A lysine stood out at the binding site of the target, a bacterial heme-binding protein: it projected from a helix alongside a serine and a threonine, close to a loop of small residues. The binder was a nanobody (VHH). Every structure and binding outcome described here was predicted by computation, not measured.

Target sequence: MTTKPALKLTHAGALKALASAVAKAESLNVPQNITIVDDGGNLLAFVRMDGAKLLSRETSMSKAITAASHRQPTSRLDPNYEIKLAIAGGGRLTNLEGGLPIFIDGHCVGAVGVGSGTGAQDVEVARAALSGVGAEDQKP

Starting nanobody: QVQLVESGGGLVQPRGSLRLSCAASGFIDLLNGVSWYRQAPGKEREMVSTINFGTGGTNYSDSVKGRFTISRDNAKNTVYLHMNSLKPEDTAVYYCNAGGDYFDPWGQGTQVTVSS

In silico complex, binder last:
């Protein structure tokens, strides 16, 4: 067999996850950068909320890509490897808190990355994105 | 680099109160905020409360909502956790964290013990 079927996150699903994350960030009064990627780390949706920090445009993307690549929360990656992770990933990977994989029906279909809040706030917003699409909850 | 130092822990009676302090020093201008976590023996570390420095936005875990208040004194670069109506289940080591987009600094922890 050269190919097999795969479960893929749609742009509509990504937008729904994004909207749920934005609603949570608004309820916390913490503007965020929120990135949704597919299982290959390809961008599906992004928002920079008014007042969110510019740097978190990049770090929210790095958190999302890392969570998709490793299929686990970014905060669970071994902190002793943070520099090696950044170098090996060409500056695209991070163990900073705020990235969560999106699992639906036991399959990682993507990830969400959130920045501009405290690590705890980033995770709460990311968990809301998961909840908004019926994905498995992820503990950081 | 950022350094965080907790203080104010101790032994307290049930329904008592404590104020924890998290003093920040170093490159503090880049911090998004401070979070308090706690870890009881044999349990995973859990979030207690957090405060965003940009907006002042706060949030609390359900287990402490209504009893604990987080606040910041900008002049002293210190975040406080006011703990009221303490229960034996609040017994834990309390840590402050200033994780965000640059760093993930943690304090050393301060023990809070609520006698039964």
């Amino acid at each position: 067999m050269t190919t097999k079927p795969a479960l893929k996150l749609t742009h509509a699903g990504a937008l729904k996850a994004l909207a749920s994350a934005v609603a949570k960030a608004e309820s916390l009064n913490v503007p965020q950068n929120i990135t949704i990627v597919d299982d290959g780390g390809n961008l599906l949706a992004f928002v920079r909320m008014d007042g969110a920090k510019l740097l978190s445009r990049e770090t929210s993307m790095s958190k999302a890509i890392t969570a998709a690549s490793h299929r686990q929360p970014t905060s669970r990656l071994d902190p002793n490897y943070e520099i090696k992770l950044a170098i090996a990933g060409g500056g695209r990977l991070t163990n900073l808190e705020g990235g969560l994989p999106i699992f639906i029906d036991g399959h990682c279909v993507g990830a969400v990355g959130v920045g501009s809040g405290t690590g705890a706030q980033d995770v709460e917003v990311a968990r809301a994105a998961l909840s908004g699409v019926g994905a498995e909850d992820q503990k950081p | 680099q950022v350094q965080l130092v907790e203080s104010g822990g101790g032994l307290v009676q049930p329904r008592g109160s404590l104020r924890l302090s998290c003093a920040a020093s170093g490159f503090i201008d880049l911090l998004n905020g401070v979070s308090w976590y706690r870890q009881a023996p044999g349990k995973e570390r859990e979030m207690v409360s957090t405060i965003n420095f940009g907006t002042g936005g706060t949030n609390y875990s359900d287990s402490v909502k209504g009893r604990f208040t987080i606040s910041r004194d900008n002049a002293k670069n210190t975040v406080y956790l006011h703990m009221n109506s303490l229960k034996p289940e609040d017994t834990a080591v309390y840590y402050c964290n200033a994780g965000g987009d640059y760093f993930d600094p943690w304090g050393q922890g301060t023990q809070v013990t609520v006698s039964s």

Residues were numbered sequentially along each chain, not by an antibody scheme. All substitutions were in the nanobody, and each design was built on and compared with the best so far, called the template.

The first design carried Ile51→Leu/Asn52→Asp in CDR2. Ile51 had grazed target Thr118 and Gln121, while Asn52 had rested on target Val30 and hydrogen-bonded to Gln121. With these substitutions, the modelled complex seemed far more loosely bound. No reliable pose emerged, so the new contacts were unknown. Aspartate lacks asparagine's hydrogen-bond donor and adds a charge, which may have suited Gln121 poorly.

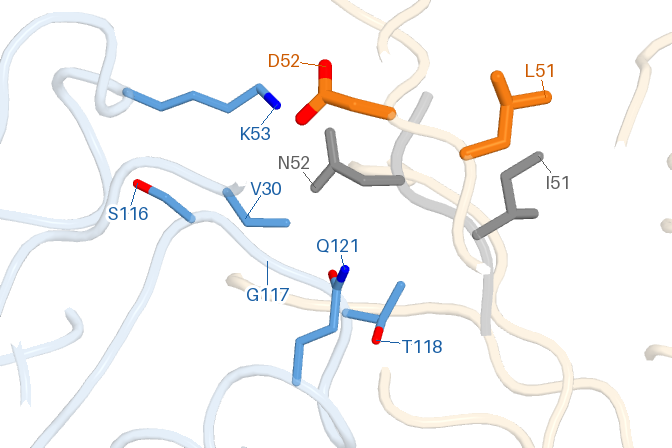
Ile51→Leu/Asn52→Asp near target Val30, Thr118 and Gln121, with old side chains gray, new ones orange and target residues blue. In every panel, a dashed line is a polar contact in that particular model; the text goes by what most predictions agree on, which may be fewer bonds.

Gly57→Asn/Tyr102→Leu altered a CDR2 glycine whose backbone had hydrogen-bonded to target Gln121 and a CDR3 ring that had lain against target Leu55. When both were made, predicted binding was much poorer. The nanobody could not be placed with confidence. Position 57 may have had too little room for asparagine, or leucine may have replaced the flat ring inadequately.

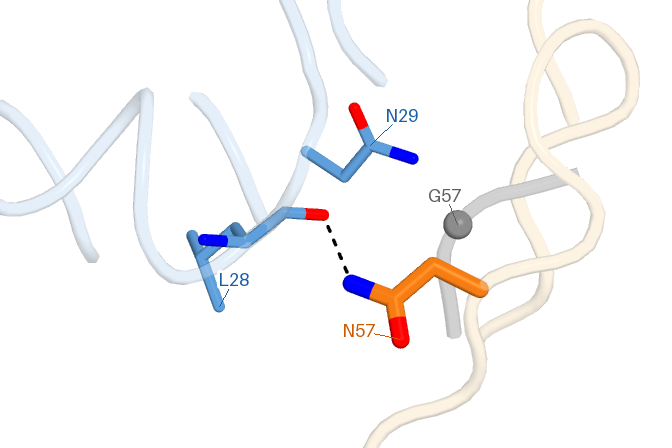
Gly57→Asn beside target Leu28 and Asn29.

Gly33→His/Gly100→Asn replaced glycines in light contact with the target, Gly33 of CDR1 with Thr118 and Gly100 of CDR3 with Lys63, Leu96 and Gly117. The pair was expected to weaken binding greatly, and its pose was uncertain. Glycine permits close approach and unusual backbone angles, either of which these loops may have needed.

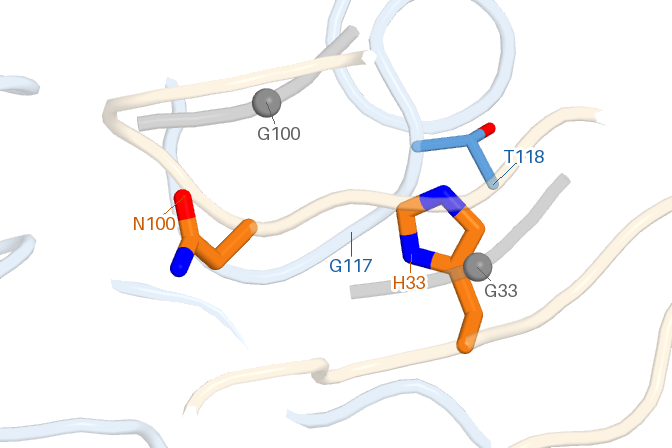
Gly33→His/Gly100→Asn with target Gly117 and Thr118.

In CDR3, Gly100→Ser/Tyr102→Phe added a small side chain near target Leu96 and removed the hydroxyl from the ring on target Leu55. With this pair, the computed complex appeared much more loosely bound. No dependable contacts could be read. Even serine may have been too large at position 100, although its effect was not isolated.

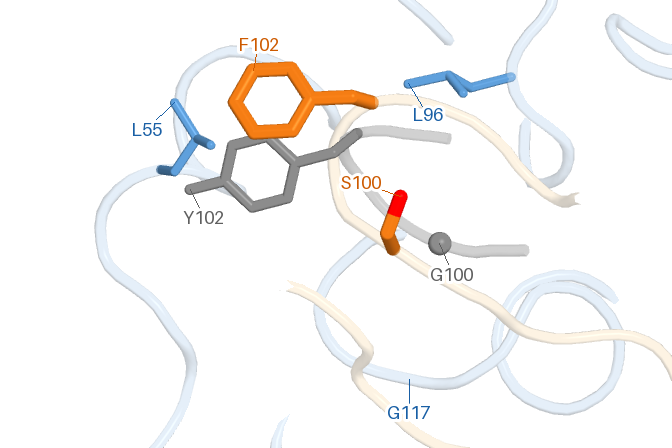
Gly100→Ser/Tyr102→Phe with target Leu55, Leu96 and Gly117.

Leu31→Pro/Gly57→Lys changed a CDR1 leucine that had brushed target Lys53 and the glycine bonded to target Gln121. Once these were made, binding was predicted to be far poorer, with no convincing pose. Proline could have distorted CDR1, and a long lysine could have crowded position 57.

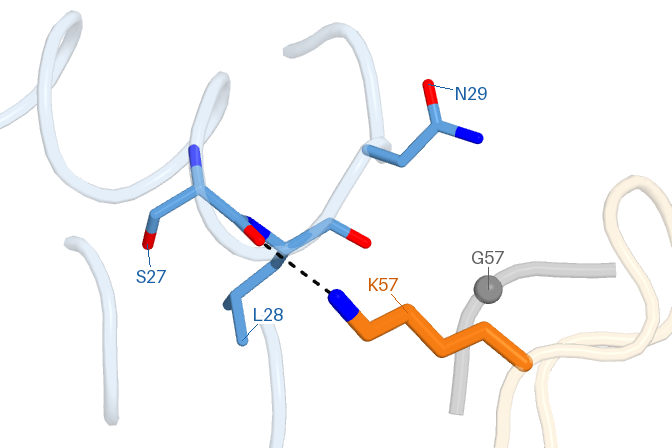
Gly57→Lys near target Ser27, Leu28 and Asn29.

The next design combined Ser35→Thr/Asp101→Leu. Ser35 in CDR1 had hydrogen-bonded to target Thr118. Asp101 in CDR3 had formed a salt bridge with the target's helical lysine, Lys63, and hydrogen bonds with its Ser56, Thr59 and Ser116 backbone, despite the like charge of target Asp122 nearby. These substitutions were expected to weaken binding severely. The geometry was unresolved, but a leucine side chain could have supplied none of the aspartate's polar interactions, a plausible cause.

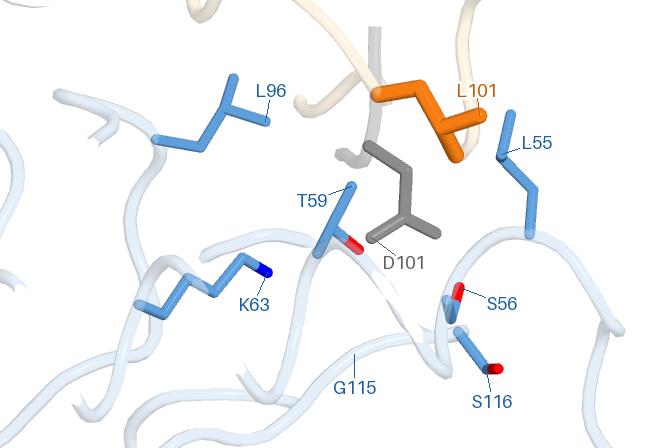
Asp101→Leu among target Ser56, Thr59, Lys63 and Ser116.

Thr55→Tyr/Asp101→Leu paired the same replacement of the salt-bridging aspartate with one in CDR2, where Thr55 had bonded to the backbone of target Asn29 and leaned on Asn29 and Pro31. With both, the modelled complex seemed far less tightly bound and lacked a trustworthy pose. The shared leucine was the obvious suspect, though the bulky tyrosine may have contributed.

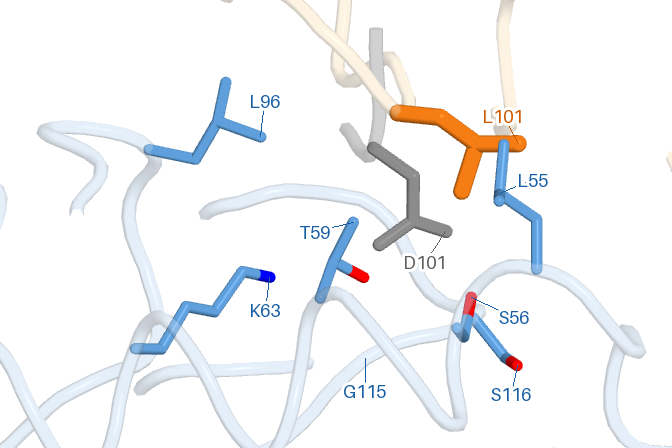
Asp101→Leu with target Leu55, Thr59, Lys63 and Leu96.

Asp101→Glu/Tyr102→Phe retained both the charge facing target Lys63 and the ring facing target Leu55. When this pair was introduced, computed binding was much poorer. No new contacts could be assigned. Glutamate's extra methylene may have pushed the carboxylate past its partners, suggesting that reach mattered as well as charge.

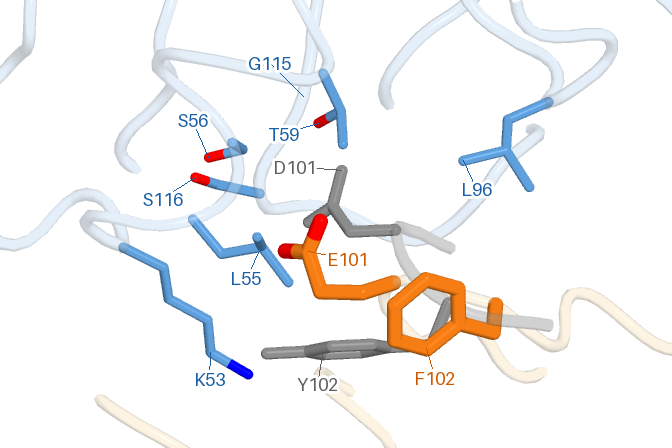
Asp101→Glu/Tyr102→Phe near target Leu55, Ser56 and Thr59.

Thr50→Val/Gly100→Lys involved the glycine near target Lys63 and a CDR2 threonine that had hydrogen-bonded to target Thr118 while sitting against Ala120 and Gln121. The combination was expected to reduce binding sharply, and no settled pose was found. Valine lacks the bonding hydroxyl and lysine adds bulk and positive charge, so either could have been responsible.

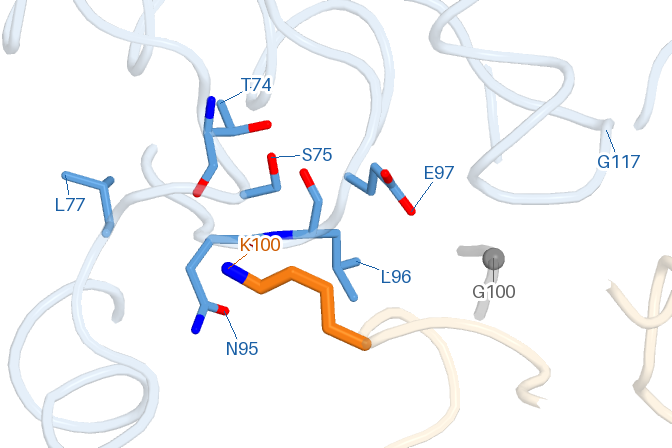
Gly100→Lys overlaid on the template's pose, with target Asn95, Leu96, Glu97 and Gly117.

Asn32→Ser/Asp101→Glu lengthened the partner of target Lys63 and shortened a CDR1 residue. Asn32 had nestled against target Lys53 and Gly117, hydrogen-bonding to Lys53 and the backbone of Ser116 and Gly117. With these substitutions, the predicted complex seemed much looser, and its arrangement was doubtful. Serine may have fallen short of those partners while glutamate overshot its own.

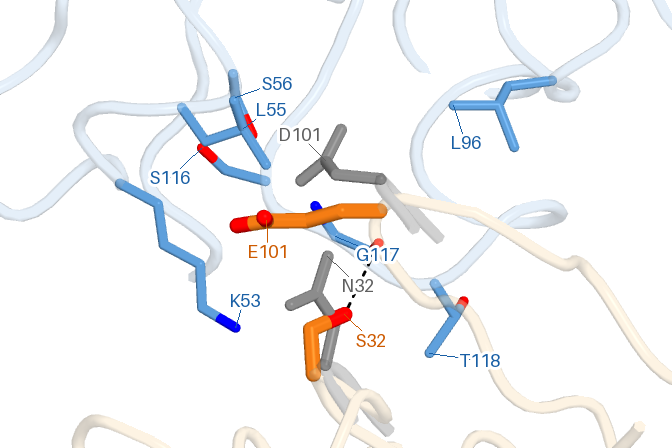
Asn32→Ser/Asp101→Glu with target Lys53, Ser56, Ser116 and Gly117.

Asn32→Asp/Asp101→Glu put an acid in place of the amide bonded to target Lys53, again with glutamate at the Lys63 contact. When both were made, binding was expected to be far poorer. No reliable pose supported a new salt bridge. Aspartate cannot donate hydrogen bonds to the target backbone, though the glutamate alone might have explained the loss.

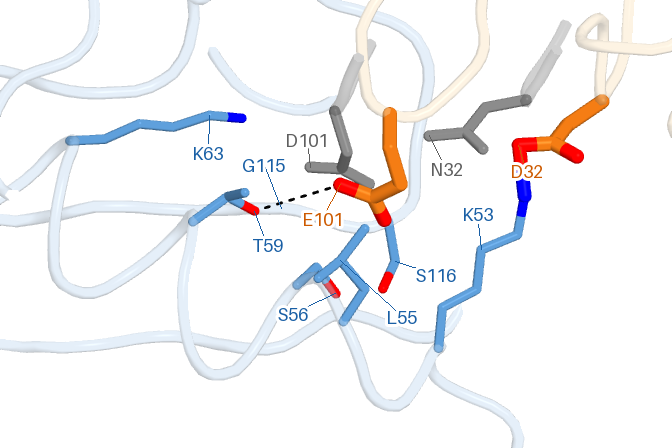
Asn32→Asp/Asp101→Glu with target Lys53, Thr59, Lys63 and Ser116.

Asn32→Leu/Asp101→Leu gave the partners of target Lys53 and Lys63 hydrophobic side chains of similar size. This was predicted to weaken binding greatly, and the interface could not be defined. Shape alone apparently did not compensate for lost polar groups at one or both positions.

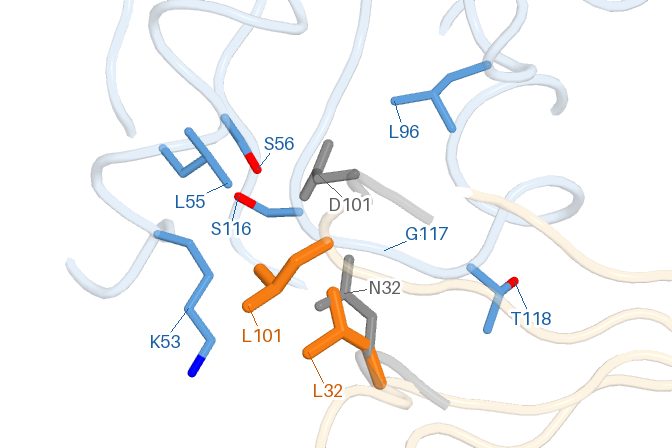
Asn32→Leu/Asp101→Leu near target Lys53, Leu55, Ser56 and Ser116.

Gly57→Ala/Tyr102→Phe added a methyl group to the glycine bonded to target Gln121 and trimmed the hydroxyl from the ring on target Leu55. With this pair, the modelled complex seemed more tightly bound, and the design became the template. Ala57 rested against target Asn29, the backbone bond to Gln121 was no longer seen, and Phe102 stayed on Leu55. The added packing may have helped, but neither substitution was tested alone. Phenylalanine was evidently acceptable here, which pointed to its partners at positions 100 and 101 as the likelier causes of the earlier losses.

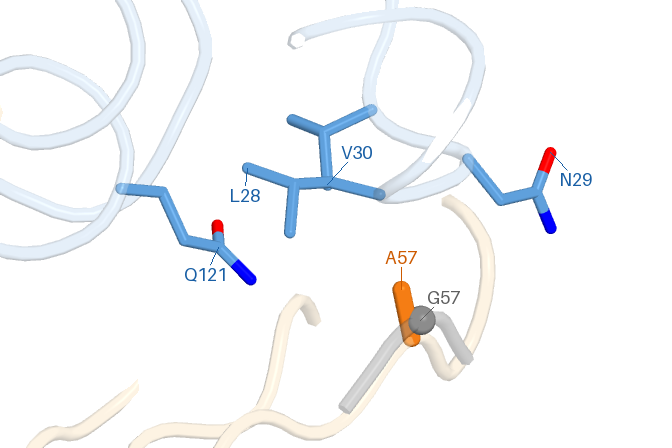
Gly57→Ala with target Leu28, Asn29, Val30 and Gln121.

On this template, Ile51→Gln/Asp101→Thr changed the isoleucine at the fringe of target Thr118 and Gln121 and the aspartate paired with target Lys63. Once these were made, predicted binding was much poorer, without a credible pose. Threonine can hydrogen-bond but cannot form a salt bridge, and glutamine may also have disturbed the packing beneath CDR2.

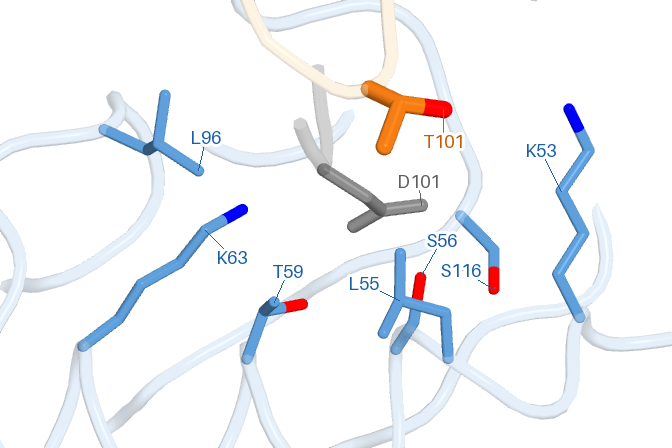
Asp101→Thr among target Ser56, Thr59, Lys63 and Ser116.

Leu31→Ile/Thr50→Arg replaced the leucine skirting target Lys53 and the threonine fitted against target Thr118, Ala120 and Gln121. The pair was expected to weaken binding severely. Its contacts could not be established, but arginine was probably too large for the threonine's place.

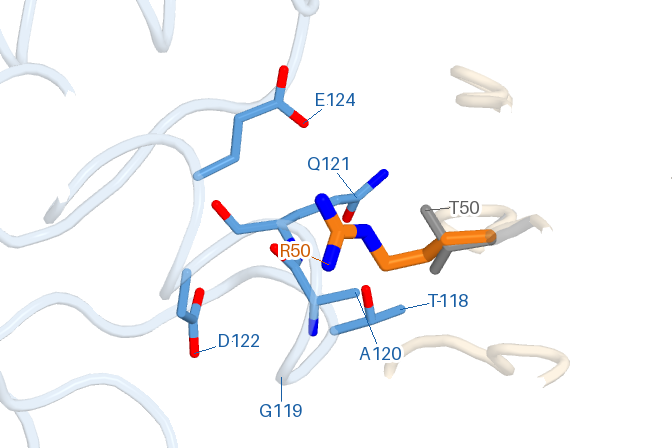
Thr50→Arg overlaid on the template's pose, with target Thr118, Ala120, Gln121 and Asp122.

Gly33→Val/Asn59→Gln enlarged the glycine near target Thr118 and a CDR2 asparagine that had hydrogen-bonded to target Gln121. With both, the computed complex seemed far more loosely bound, and its pose was unreliable. As with histidine earlier, a side chain at position 33 may have obstructed the approach to the target, although the glutamine's share was unknown.

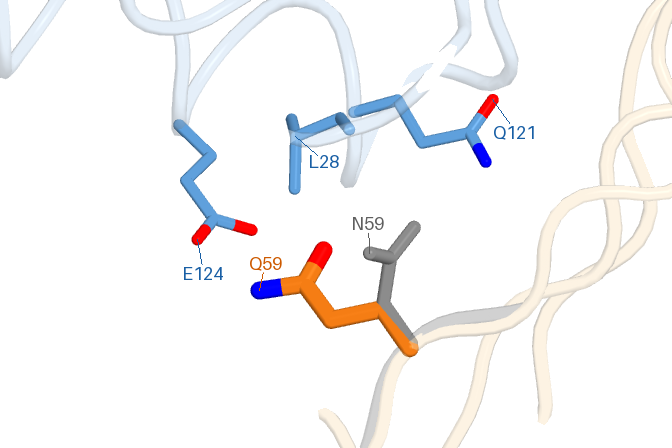
Asn59→Gln overlaid on the template's pose, with target Leu28, Gln121 and Glu124.

Ala57→Ser/Asn59→Met altered the alanine lying against target Asn29 and the asparagine bonded to target Gln121. When these were made, binding was predicted to be better, and both were carried into the template. Ser57 hydrogen-bonded to Gln121 and the backbone of target Leu28, while Met59 lay across target Leu28, Ala120, Gln121 and Glu124. Nanobody Asn52 lost its packing against target Val30. Serine may have taken over the polar role as flexible methionine covered more surface, but their contributions were not separated.

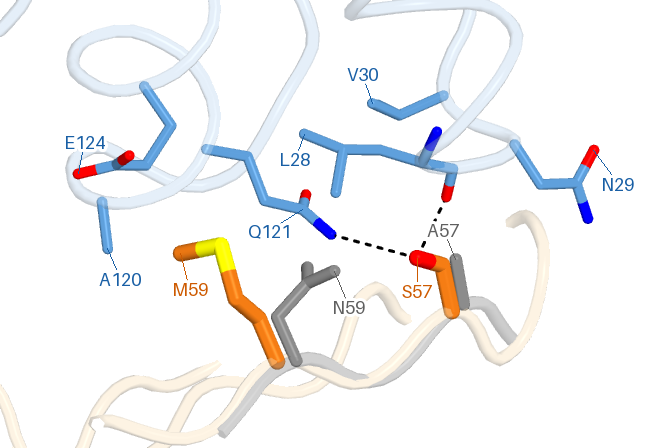
Ala57→Ser/Asn59→Met with target Leu28, Ala120, Gln121 and Glu124.

Asp101→Ile/Phe103→Val changed two CDR3 residues. Asp101 had retained its polar network around target Lys63 and also touched target Leu55, whereas Phe103 had only grazed target Leu96. The pair was expected to weaken binding greatly. Ile101 made only glancing contact with Leu96, and Val103 had no persistent contact with the target. Loss of the aspartate's salt bridge and hydrogen bonds was the most likely explanation.

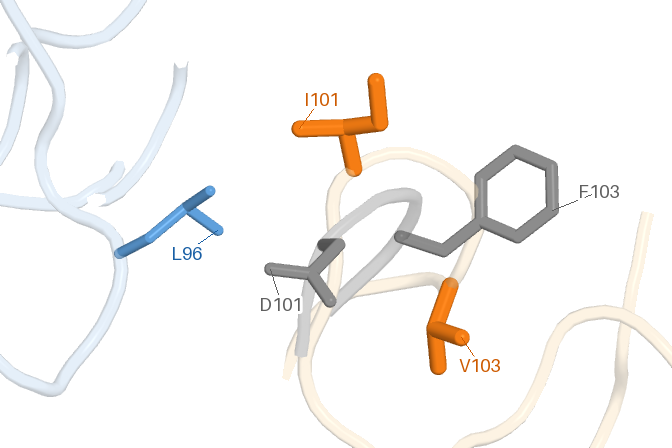
Asp101→Ile/Phe103→Val near target Leu96, with the template nanobody overlaid on the new pose.

The best design overall therefore carried Gly57→Ser/Asn59→Met/Tyr102→Phe. It was predicted to bind far better than the starting nanobody, and its interface was modelled with confidence.

Final nanobody: QVQLVESGGGLVQPRGSLRLSCAASGFIDLLNGVSWYRQAPGKEREMVSTINFGTGSTMYSDSVKGRFTISRDNAKNTVYLHMNSLKPEDTAVYYCNAGGDFFDPWGQGTQVTVSS

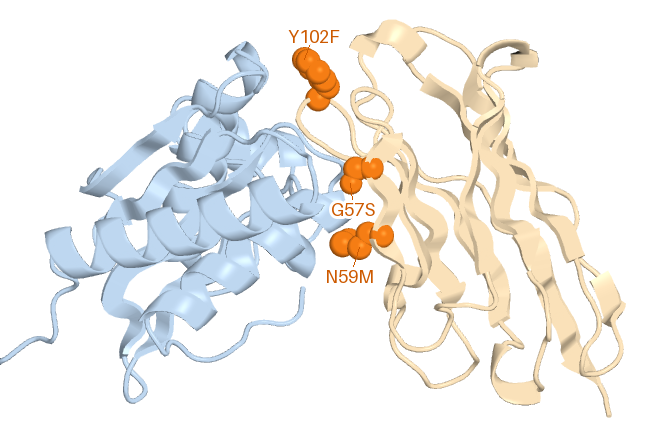
The whole final complex, with the target pale blue, the nanobody pale orange and the side chains that differ from the start as orange spheres.

Taken together, the predictions favored a binder anchored by short polar side chains. Foremost was Asp101, facing target Lys63, Ser56, Thr59 and Ser116: every design that replaced it, even with glutamate, fared far worse. Asn32 against target Lys53 and Gly117, Thr50 against Thr118, Asn52 against Gln121 and Thr55 against Asn29 were also retained. The final model further showed a backbone bond from nanobody Gly99 to target Gly119, and framework Tyr37, Glu44 and Met47 meeting target Glu97, Arg76 and Ala120, respectively, although these positions were never varied.

Predicted gains came with a small residue at position 57, best as a hydrogen-bonding serine accompanied by a flexible, hydrophobic methionine at 59, and with an aromatic ring kept at 102 against target Leu55. The predictions disfavored designs with side chains in place of Gly33 or Gly100, larger residues at 57, a lost hydroxyl or added bulk at 50, or altered length or polarity at 32 and 101. Because substitutions always came in pairs, these preferences were best supported where several designs agreed.